Recognizing a CGNR zinc finger protein with a minibinder

A leucine on one strand of the target offers a partner both its greasy side chain and its backbone. The target is the CGNR zinc finger domain-containing protein of Nocardia cyriacigeorgica, and the partner is a 77-residue minibinder. Every structure and outcome here is a computer's prediction, with no experiment behind it.

Target sequence: MTVSATSGLKDAVELREAIYRIGSAISAGGQPGSEDVRTLNAMAAAGRAKAALEHGRAGWNLTETAPVRDALGVLATEAIRIFGGPDRGRIKNCEGPGCAGLFLDTSRAANRRWCSMNTCGNKVKKSRITAS

Starting binder: DKEILRIMKEGYRAVKEAKNLEEYLEYVEKILKKSKDKDIEKKRKKIYVYFQVFFMILKNNPIFDIIYQILYKILSQ

Predicted starting complex, target first:
């Protein structure tokens, strides 16, 4: 059960980097590189997860033979839907000093400037309070 | 919904704390066993796989909030 995890690591890192570079290009108002798009599309195509409707809920059925590859494929598919869909304008790099973390701004006004996981928004808000 | 959110937060914390994949998977097992939610129980195998991916992507690189957000969407429907 342990060997499959190490065999998927290279693919996971490659997908991660492609998502970061594509998202950052979109956030900057630019064009994603063709090689990164090819990587993302290839990862989506390589997975064999199947869409399923069960008990009124949408989901993905992963294969028993390659569940990590399938999960990477689902992740890539969801990234494609974001990058090519209505949420494209909500893709942002964190404005926190030294962060640049990629996030999807799900706020109503689409006006978030900082990621939540590195607490950058809280850090900047504290600076504003003390500076006034 | 709220149970998925709890599991995701604990899973992210476990990425930072675990030394390696084996230790991380032990954390994941504990996180999932704490849940009494029947929907979580049905999804247990899928959650385990996605958390394995979570570790592979985010270990030593926690600046990927978008990955966390996508996985939350996948796991919450």
């Amino acid at each position: 059960m342990t060997v499959s995890a190490t065999s998927g690591l290279k693919d996971a890192v490659e997908l991660r980097e492609a998502i970061y570079r594509i998202g950052s290009a979109i956030s900057a108002g630019g064009q994603p590189g063709s090689e990164d798009v090819r990587t993302l599309n290839a990862m989506a195509a390589a997975g064999r997860a199947k869409a399923a409707l069960e008990h009124g809920r949408a989901g993905w059925n992963l294969t028993e033979t390659a569940p990590v590859r399938d999960a990477l494929g689902v992740l890539a598919t969801e990234a494609i839907r974001i990058f090519g869909g209505p949420d494209r304008g909500r893709i942002k790099n964190c404005e926190g000093p030294g962060c640049a973390g990629l996030f999807l701004d799900t706020s109503r006004a689409a006006n978030r400037r900082w990621c939540s996981m590195n607490t950058c928004g809280n850090k900047v808000k504290k600076s504003r309070i003390t500076a006034s | 919904d709220k149970e998925i959110l709890r599991i995701m937060k604990e899973g992210y914390r476990a990425v930072k704390e675990a030394k390696n994949l084996e230790e991380y998977l032990e954390y994941v097992e504990k996180i999932l066993k704490k849940s009494k939610d029947k929907d979580i129980e049905k999804k247990r195998k899928k959650i385990y796989v996605y958390f394995q991916v979570f570790f592979m992507i985010l270990k030593n690189n926690p600046i990927f909030d978008i990955i966390y957000q996508i996985l939350y969407k996948i796991l919450s429907q």

The leucine is target Leu102, whose backbone hydrogen-bonds with binder residues 63, 65 and 66. The binder's third and fourth helices, joined by a loop, cover the neighboring target helices and strands. Each trial makes replacements in the working design, the best binder so far, and is judged against it.

In trial 1, K42R+F64Y is predicted to strengthen binding. Arg42, on the binder's third helix, leans more closely on target His55. In the loop, Tyr64 keeps the ring contact with target Arg16 and Tyr20 and adds hydrogen bonds to Arg16 and Glu17, plausibly through its hydroxyl. Either may help, and both enter the working design.

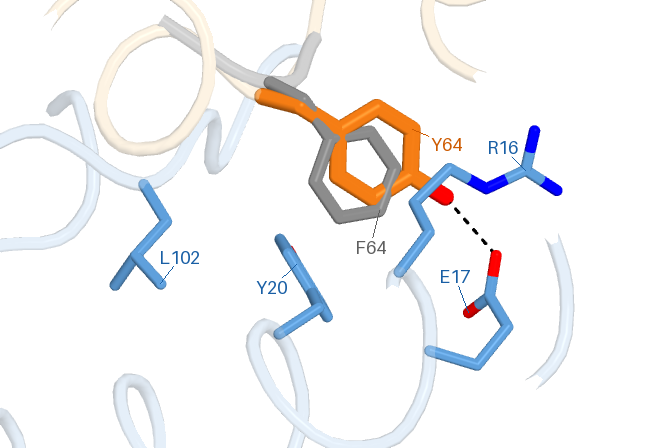
F64Y beside target Arg16, Glu17, Tyr20 and Leu102, with the old side chain gray, the new one orange and target residues blue. Here and below, any dashes link polar atoms that lie close in one sampled model; the text counts only contacts that most of the models share.

Trial 2, L58I+Y64E+S76R+Q77M, is predicted to weaken binding greatly. Glu64 holds none of the tyrosine's contacts, and binder residues 63 and 65 lose their backbone bonds to target Leu102. At the binder's tail, Arg76 gains a backbone bond to target Arg57, while Met77 only grazes the surface. Losing the ring is a likely cause.

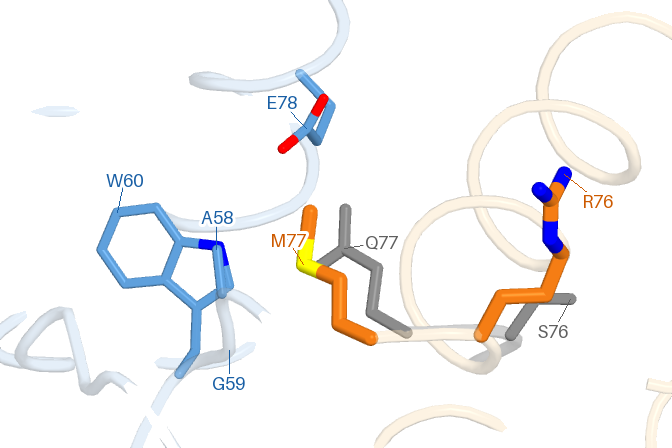
Q77M and S76R with target Ala58, Gly59, Trp60 and Glu78.

With D39E+K46P, trial 3 leaves predicted binding about the same and is not kept. Proline gives up the hydrogen bonds from binder Lys46 to target Trp60 and Asn61, and Glu39 merely brushes target His55 and Arg57. Those bonds appear dispensable.

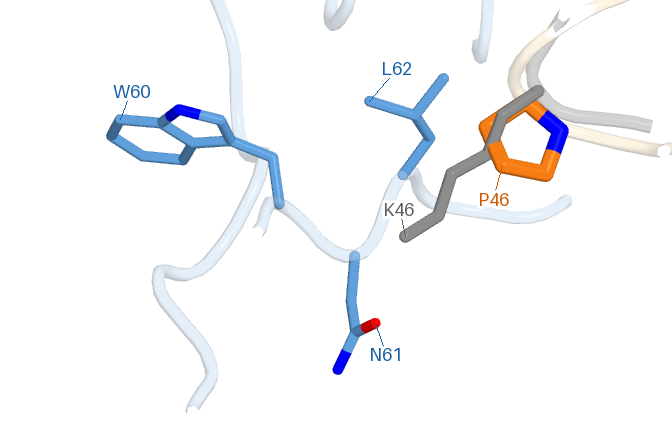
K46P with target Trp60, Asn61 and Leu62.

I57D+I70H, in trial 4, is predicted to weaken binding severely, and the binder can no longer be placed reliably. Binder Ile57 normally rests against target Ala12 and Arg16, and Ile70, on the fourth helix, among target Leu75, Glu78, Ala79 and Ile82. Burying polar groups at such largely greasy spots is probably costly.

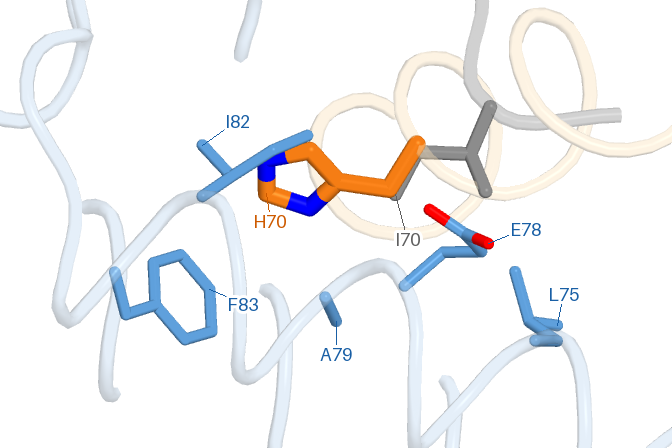
I70H, laid onto the working design's pose, with target Leu75, Glu78, Ala79, Ile82 and Phe83.

Trial 5 makes D39F+I57L+I63E+D65Y and is predicted to weaken binding. Phe39 reaches target Arg57, and Leu57 keeps the isoleucine's partners. Glu63, however, loses contact with target Tyr20, Cys99 and Gly101, and Tyr65 lacks the aspartate's hydrogen bonds to the backbone of target Ser116 and Met117. These losses may outweigh the gain.

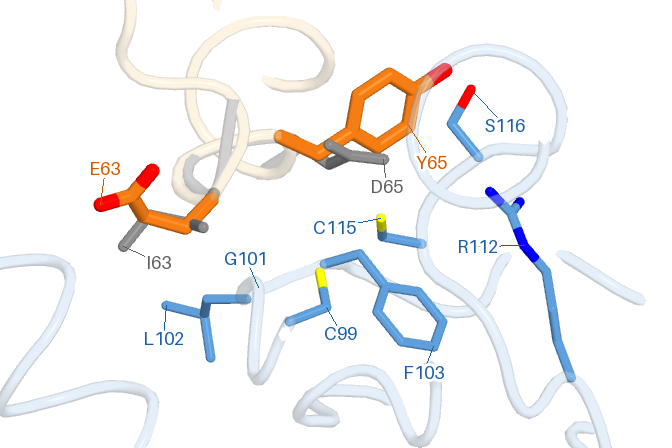
D65Y and I63E with target Cys99, Gly101, Leu102, Phe103, Cys115 and Ser116.

A large weakening of binding is predicted for I57F+Y68I in trial 6. Phe57 extends to target Leu15, Leu72 and Leu75, while binder Ile67 loses Leu75 and Ile68 loses the tyrosine's contact with target Met117. The bulky ring may crowd its neighbors, so touching more need not mean fitting better.

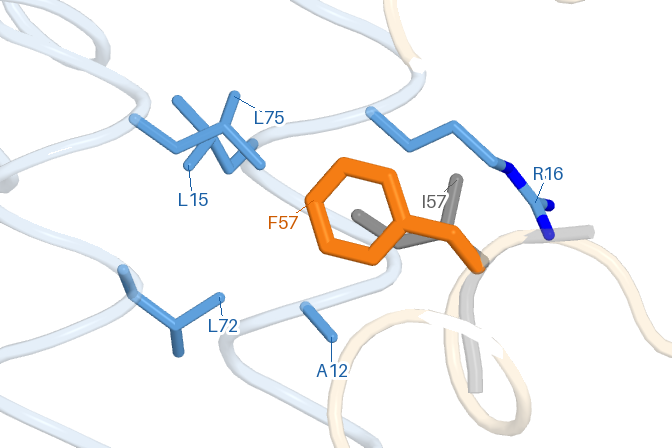
I57F with target Ala12, Leu15, Arg16, Leu72 and Leu75.

Trial 7, Y50N+Q52M, is predicted to weaken binding sharply. On the binder's third helix, Tyr50 covers target Leu62 and Ala71, whereas the small, polar asparagine scarcely reaches Ala71. Met52 is as distant from target Val68 as the glutamine, so the uncovered nonpolar patch is the likelier cause.

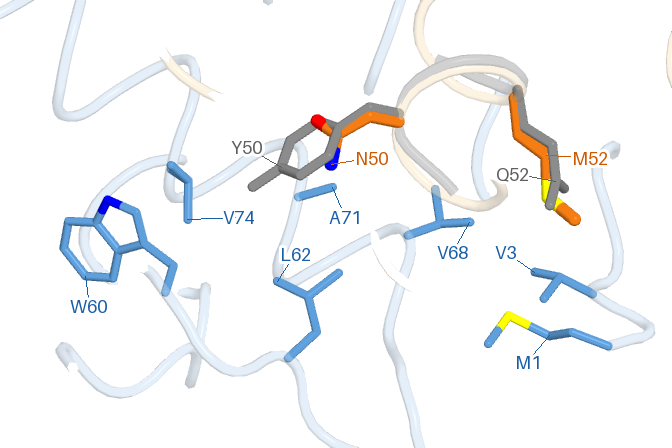
Y50N and Q52M with target Leu62, Val68, Ala71 and Val74.

For R42K+K46P+L58H+Y64F, trial 8, the prediction is weaker binding. Lys42 still meets target His55, but Phe64 cannot supply the tyrosine's hydrogen bonds, and binder Ile63 loses its backbone bond to target Leu102. This fits a role for the hydroxyl, though the other replacements may contribute.

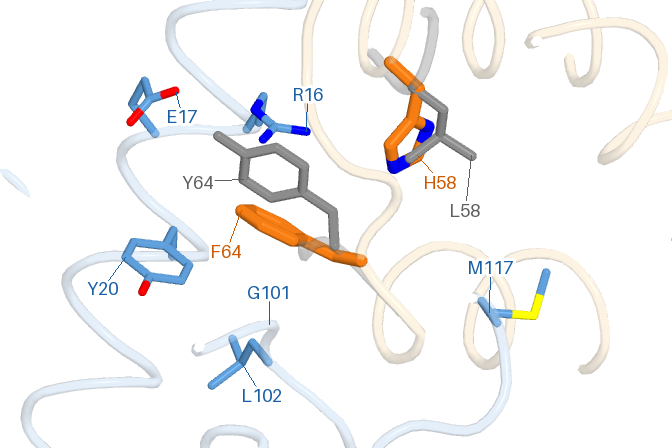
Y64F and L58H with target Arg16, Glu17, Tyr20 and Met117.

In trial 9, Y12T+V49R is predicted to weaken binding markedly. Binder position 12 has no lasting target contact before or after. Binder Val49 nestles among target Leu62, Pro67 and Val68, and arginine loses Val68. A long, charged side chain seems ill suited to this nonpolar spot.

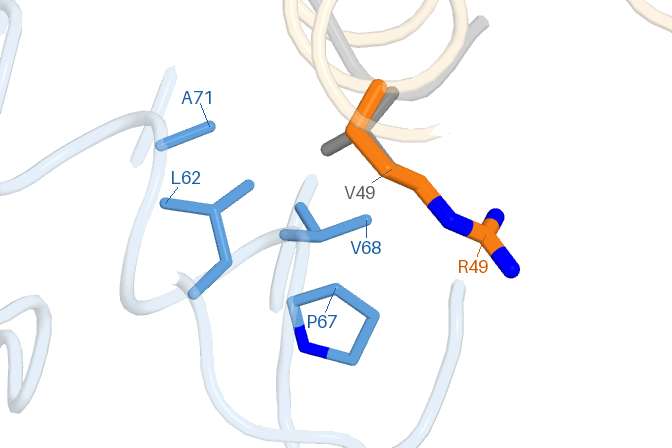
V49R with target Leu62, Pro67, Val68 and Ala71.

Predicted binding hardly changes with D39E+K46W in trial 10, and the working design stands. Trp46 trades the lysine's hydrogen bonds for contact with target Leu62. Since proline also fares evenly alongside Glu39, binder position 46 looks permissive.

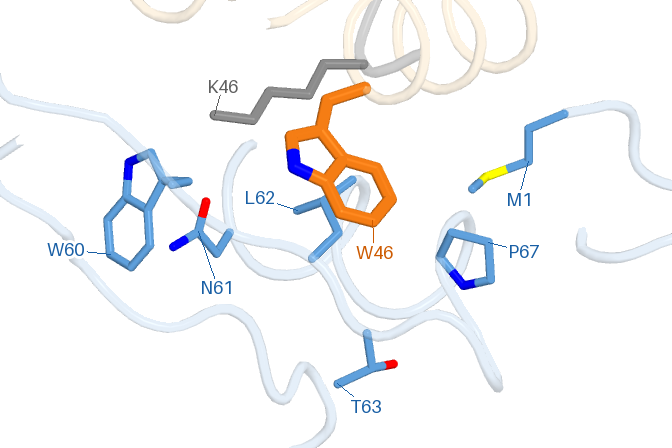
K46W with target Trp60, Asn61, Leu62 and Pro67.

Trial 11, K46S+Y64K, is predicted to weaken binding. Ser46 touches target Leu62. Lys64 abandons target Arg16, Glu17 and Tyr20 for Met117 and Asn118, and binder residues 63 and 65 lose their backbone bonds to target Leu102. Given the tolerance at 46, the missing tyrosine is the stronger suspect.

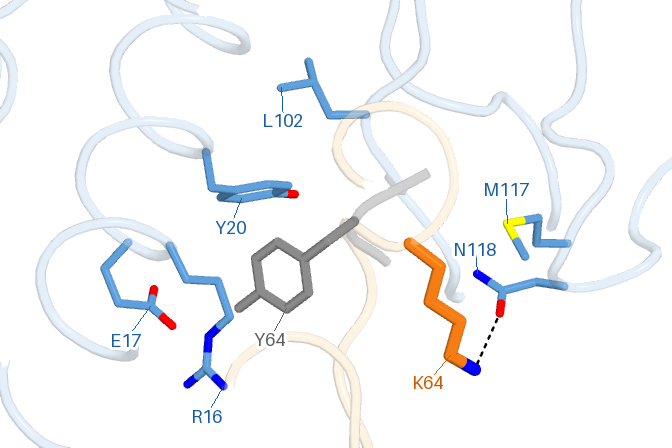
Y64K with target Arg16, Glu17, Tyr20, Met117 and Asn118.

K46N+Q52E+Y64H+Q69H is predicted to weaken binding in trial 12. His64 keeps a ring against target Arg16 and Tyr20 but lacks the tyrosine's hydrogen bonds, and His69 loses the glutamine's bond to the backbone of target Leu104. Both histidines may preserve the packing while misplacing the polar atoms.

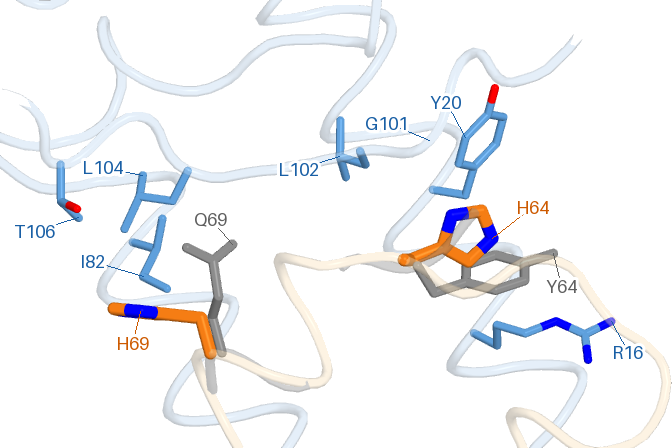
Y64H and Q69H with target Arg16, Tyr20, Leu102 and Leu104.

Trial 13, R13K+L21A+Q52Y+I63Q, is predicted to strengthen binding. Tyr52 spans target Leu9 and Val68, where glutamine hardly reaches. Gln63 gives up target Tyr20 but keeps the Leu102 backbone bond and adds one to the backbone of target Cys99. Binder positions 13 and 21 make no lasting target contact, so the gain probably comes from 52, 63 or both. All four join the working design.

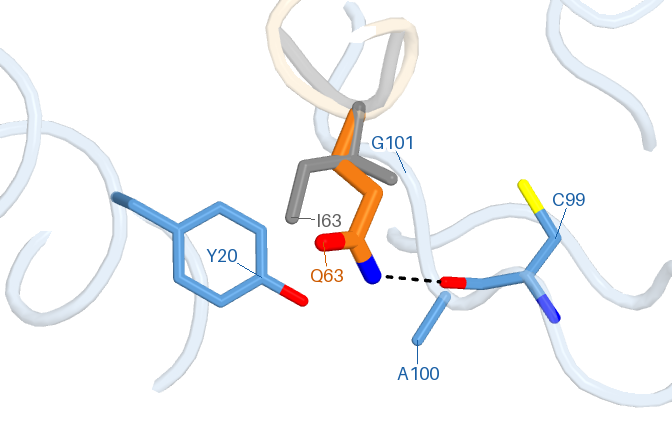
I63Q with target Tyr20, Cys99, Ala100 and Gly101.

Weaker binding is predicted for V53M+Q63M in trial 14. Met63 reaches target Tyr20 but forfeits the Cys99 bond. The longer Met53 shifts from target Val68 toward Ala71 and Leu75, and binder Tyr50 and Tyr52 each lose a partner, suggesting a disturbed third helix.

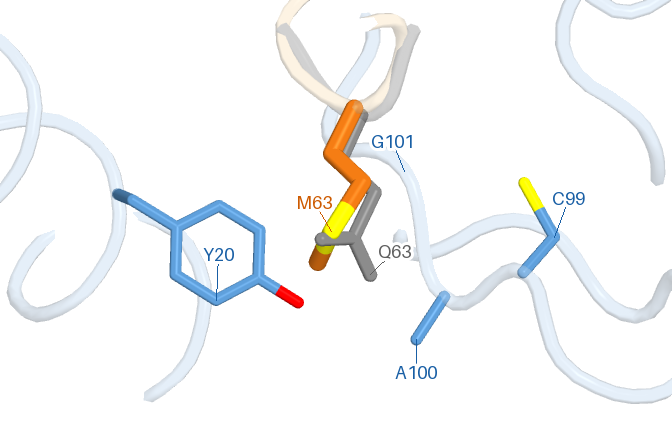
Q63M with target Tyr20, Cys99, Ala100 and Gly101.

In trial 15, Y52L+V53Y+Q63R+Y64G is predicted to weaken binding greatly. Arg63 swaps the bond to target Cys99 for a salt bridge with Glu17, while Gly64 leaves target Arg16 and Tyr20 without their ring. Leu52 and Tyr53 find new partners, but both lose target Val68. The salt bridge apparently cannot repay these losses.

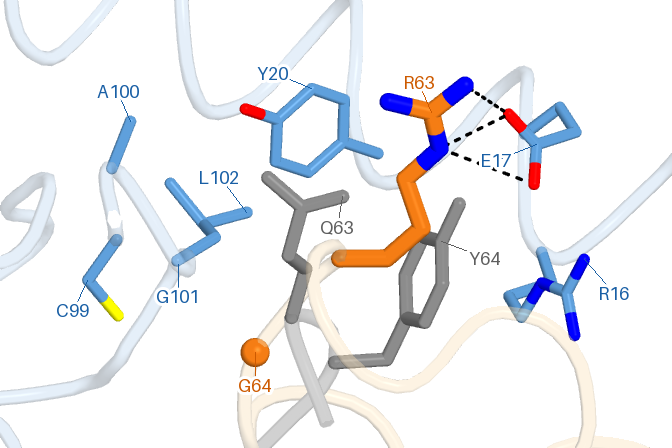
Q63R and Y64G with target Arg16, Glu17, Tyr20, Cys99 and Leu102.

Trial 16 makes I57L+Q69Y and is predicted to weaken binding. Leu57 retains target Ala12 and Arg16. Tyr69 spreads onto target Ile82 and Thr106 but loses the bond to the Leu104 backbone, as histidine does. That bond may matter, although a subtler misfit of leucine cannot be excluded.

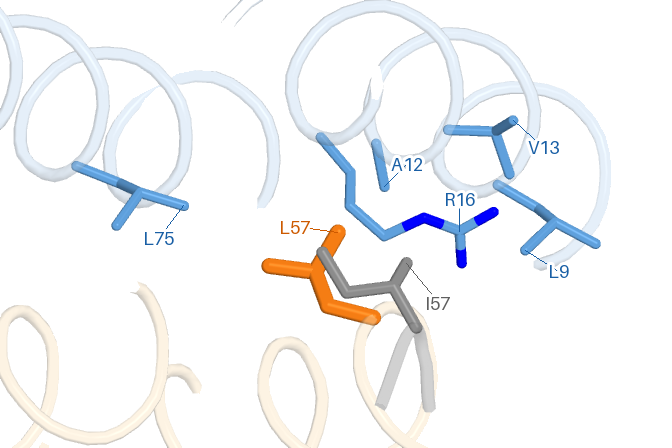
I57L with target Leu9, Ala12, Val13, Arg16 and Leu75.

With L58F+Q63K+D65E+I74L, trial 17 is predicted to weaken binding. Glu65 keeps the aspartate's salt bridge to target Arg112 and adds hydrogen bonds around Ser116 and Met117. Meanwhile Lys63 loses target Cys99, Phe58 loses target Met117, and Leu74 loses target Glu78. The contacts do not single out a cause.

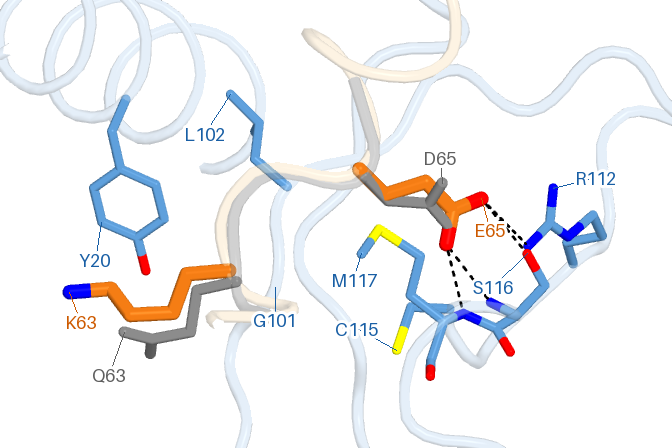
D65E and Q63K with target Tyr20, Leu102, Arg112, Ser116 and Met117.

A steep weakening of binding is predicted for N61I+I70L in trial 18. Binder Ile61 settles against target Arg16, while Leu70 loses target Ile82 and several third-helix contacts slip. Leucine is as greasy as isoleucine, so shape may matter at 70, unless the altered loop is responsible.

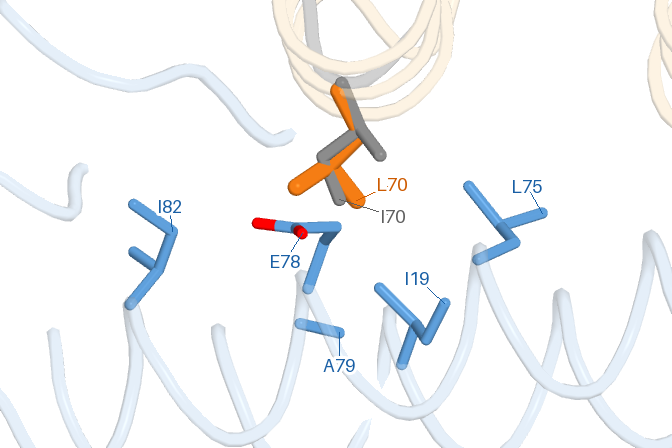
I70L with target Ile19, Leu75, Glu78, Ala79 and Ile82.

Trial 19, V49P+Y50W+Y52W+I70S, is predicted to weaken binding greatly. Trp50 keeps the tyrosine's partners, but Trp52 exchanges target Leu9 for Ala5, and Pro49 loses target Val68 and may distort its helix. Ser70 only skims the surface that isoleucine fills, probably leaving a gap.

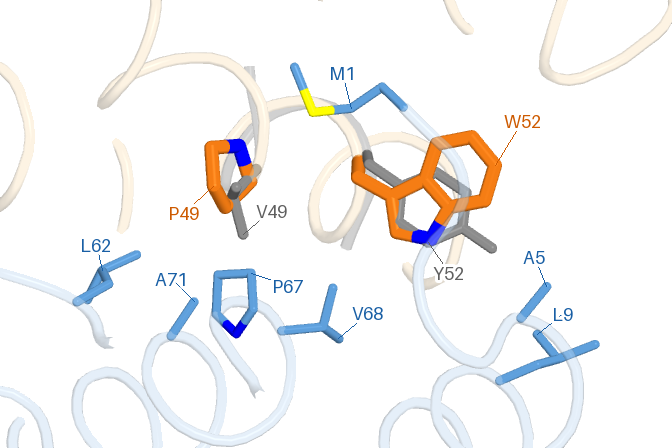
Y52W and V49P with target Ala5, Leu9, Leu62, Pro67 and Val68.

The best design overall is that of trial 13, carrying R13K+L21A+K42R+Q52Y+I63Q+F64Y. It is predicted to bind far more strongly than the starting binder, with a confidently modelled interface.

Final binder: DKEILRIMKEGYKAVKEAKNAEEYLEYVEKILKKSKDKDIERKRKKIYVYFYVFFMILKNNPQYDIIYQILYKILSQ

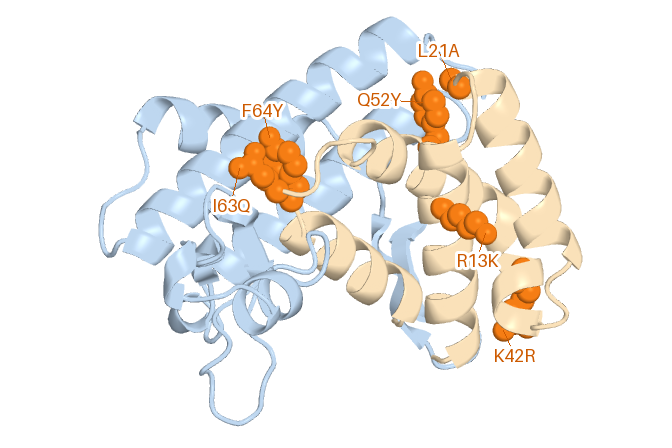
The whole final complex, with the target pale blue, the binder pale orange and side chains that differ from the start as orange spheres.

The predictions favor a binder that pairs its backbone with target Leu102 and surrounds that pairing with well-placed polar groups. These are Gln63 for the backbone of target Cys99, Asp65 for target Arg112 and Ser116, and Gln69 for the backbone of target Leu104. At binder position 64 they favor tyrosine, with a ring for target Arg16 and Tyr20 and a hydroxyl for Glu17.

Against the target's helices, they favor closely fitted hydrophobic side chains: valine at binder positions 49 and 53, isoleucine at 57 and 70, and tyrosine at 50 and 52. Arginine at 42 suits target His55, while 46 appears tolerant. Because replacements come in groups, each preference remains an inference. The changes to avoid are charged or small polar residues at 49, 50, 57 and 70, extra bulk at 53 and 57, and removal of the tyrosine at 64.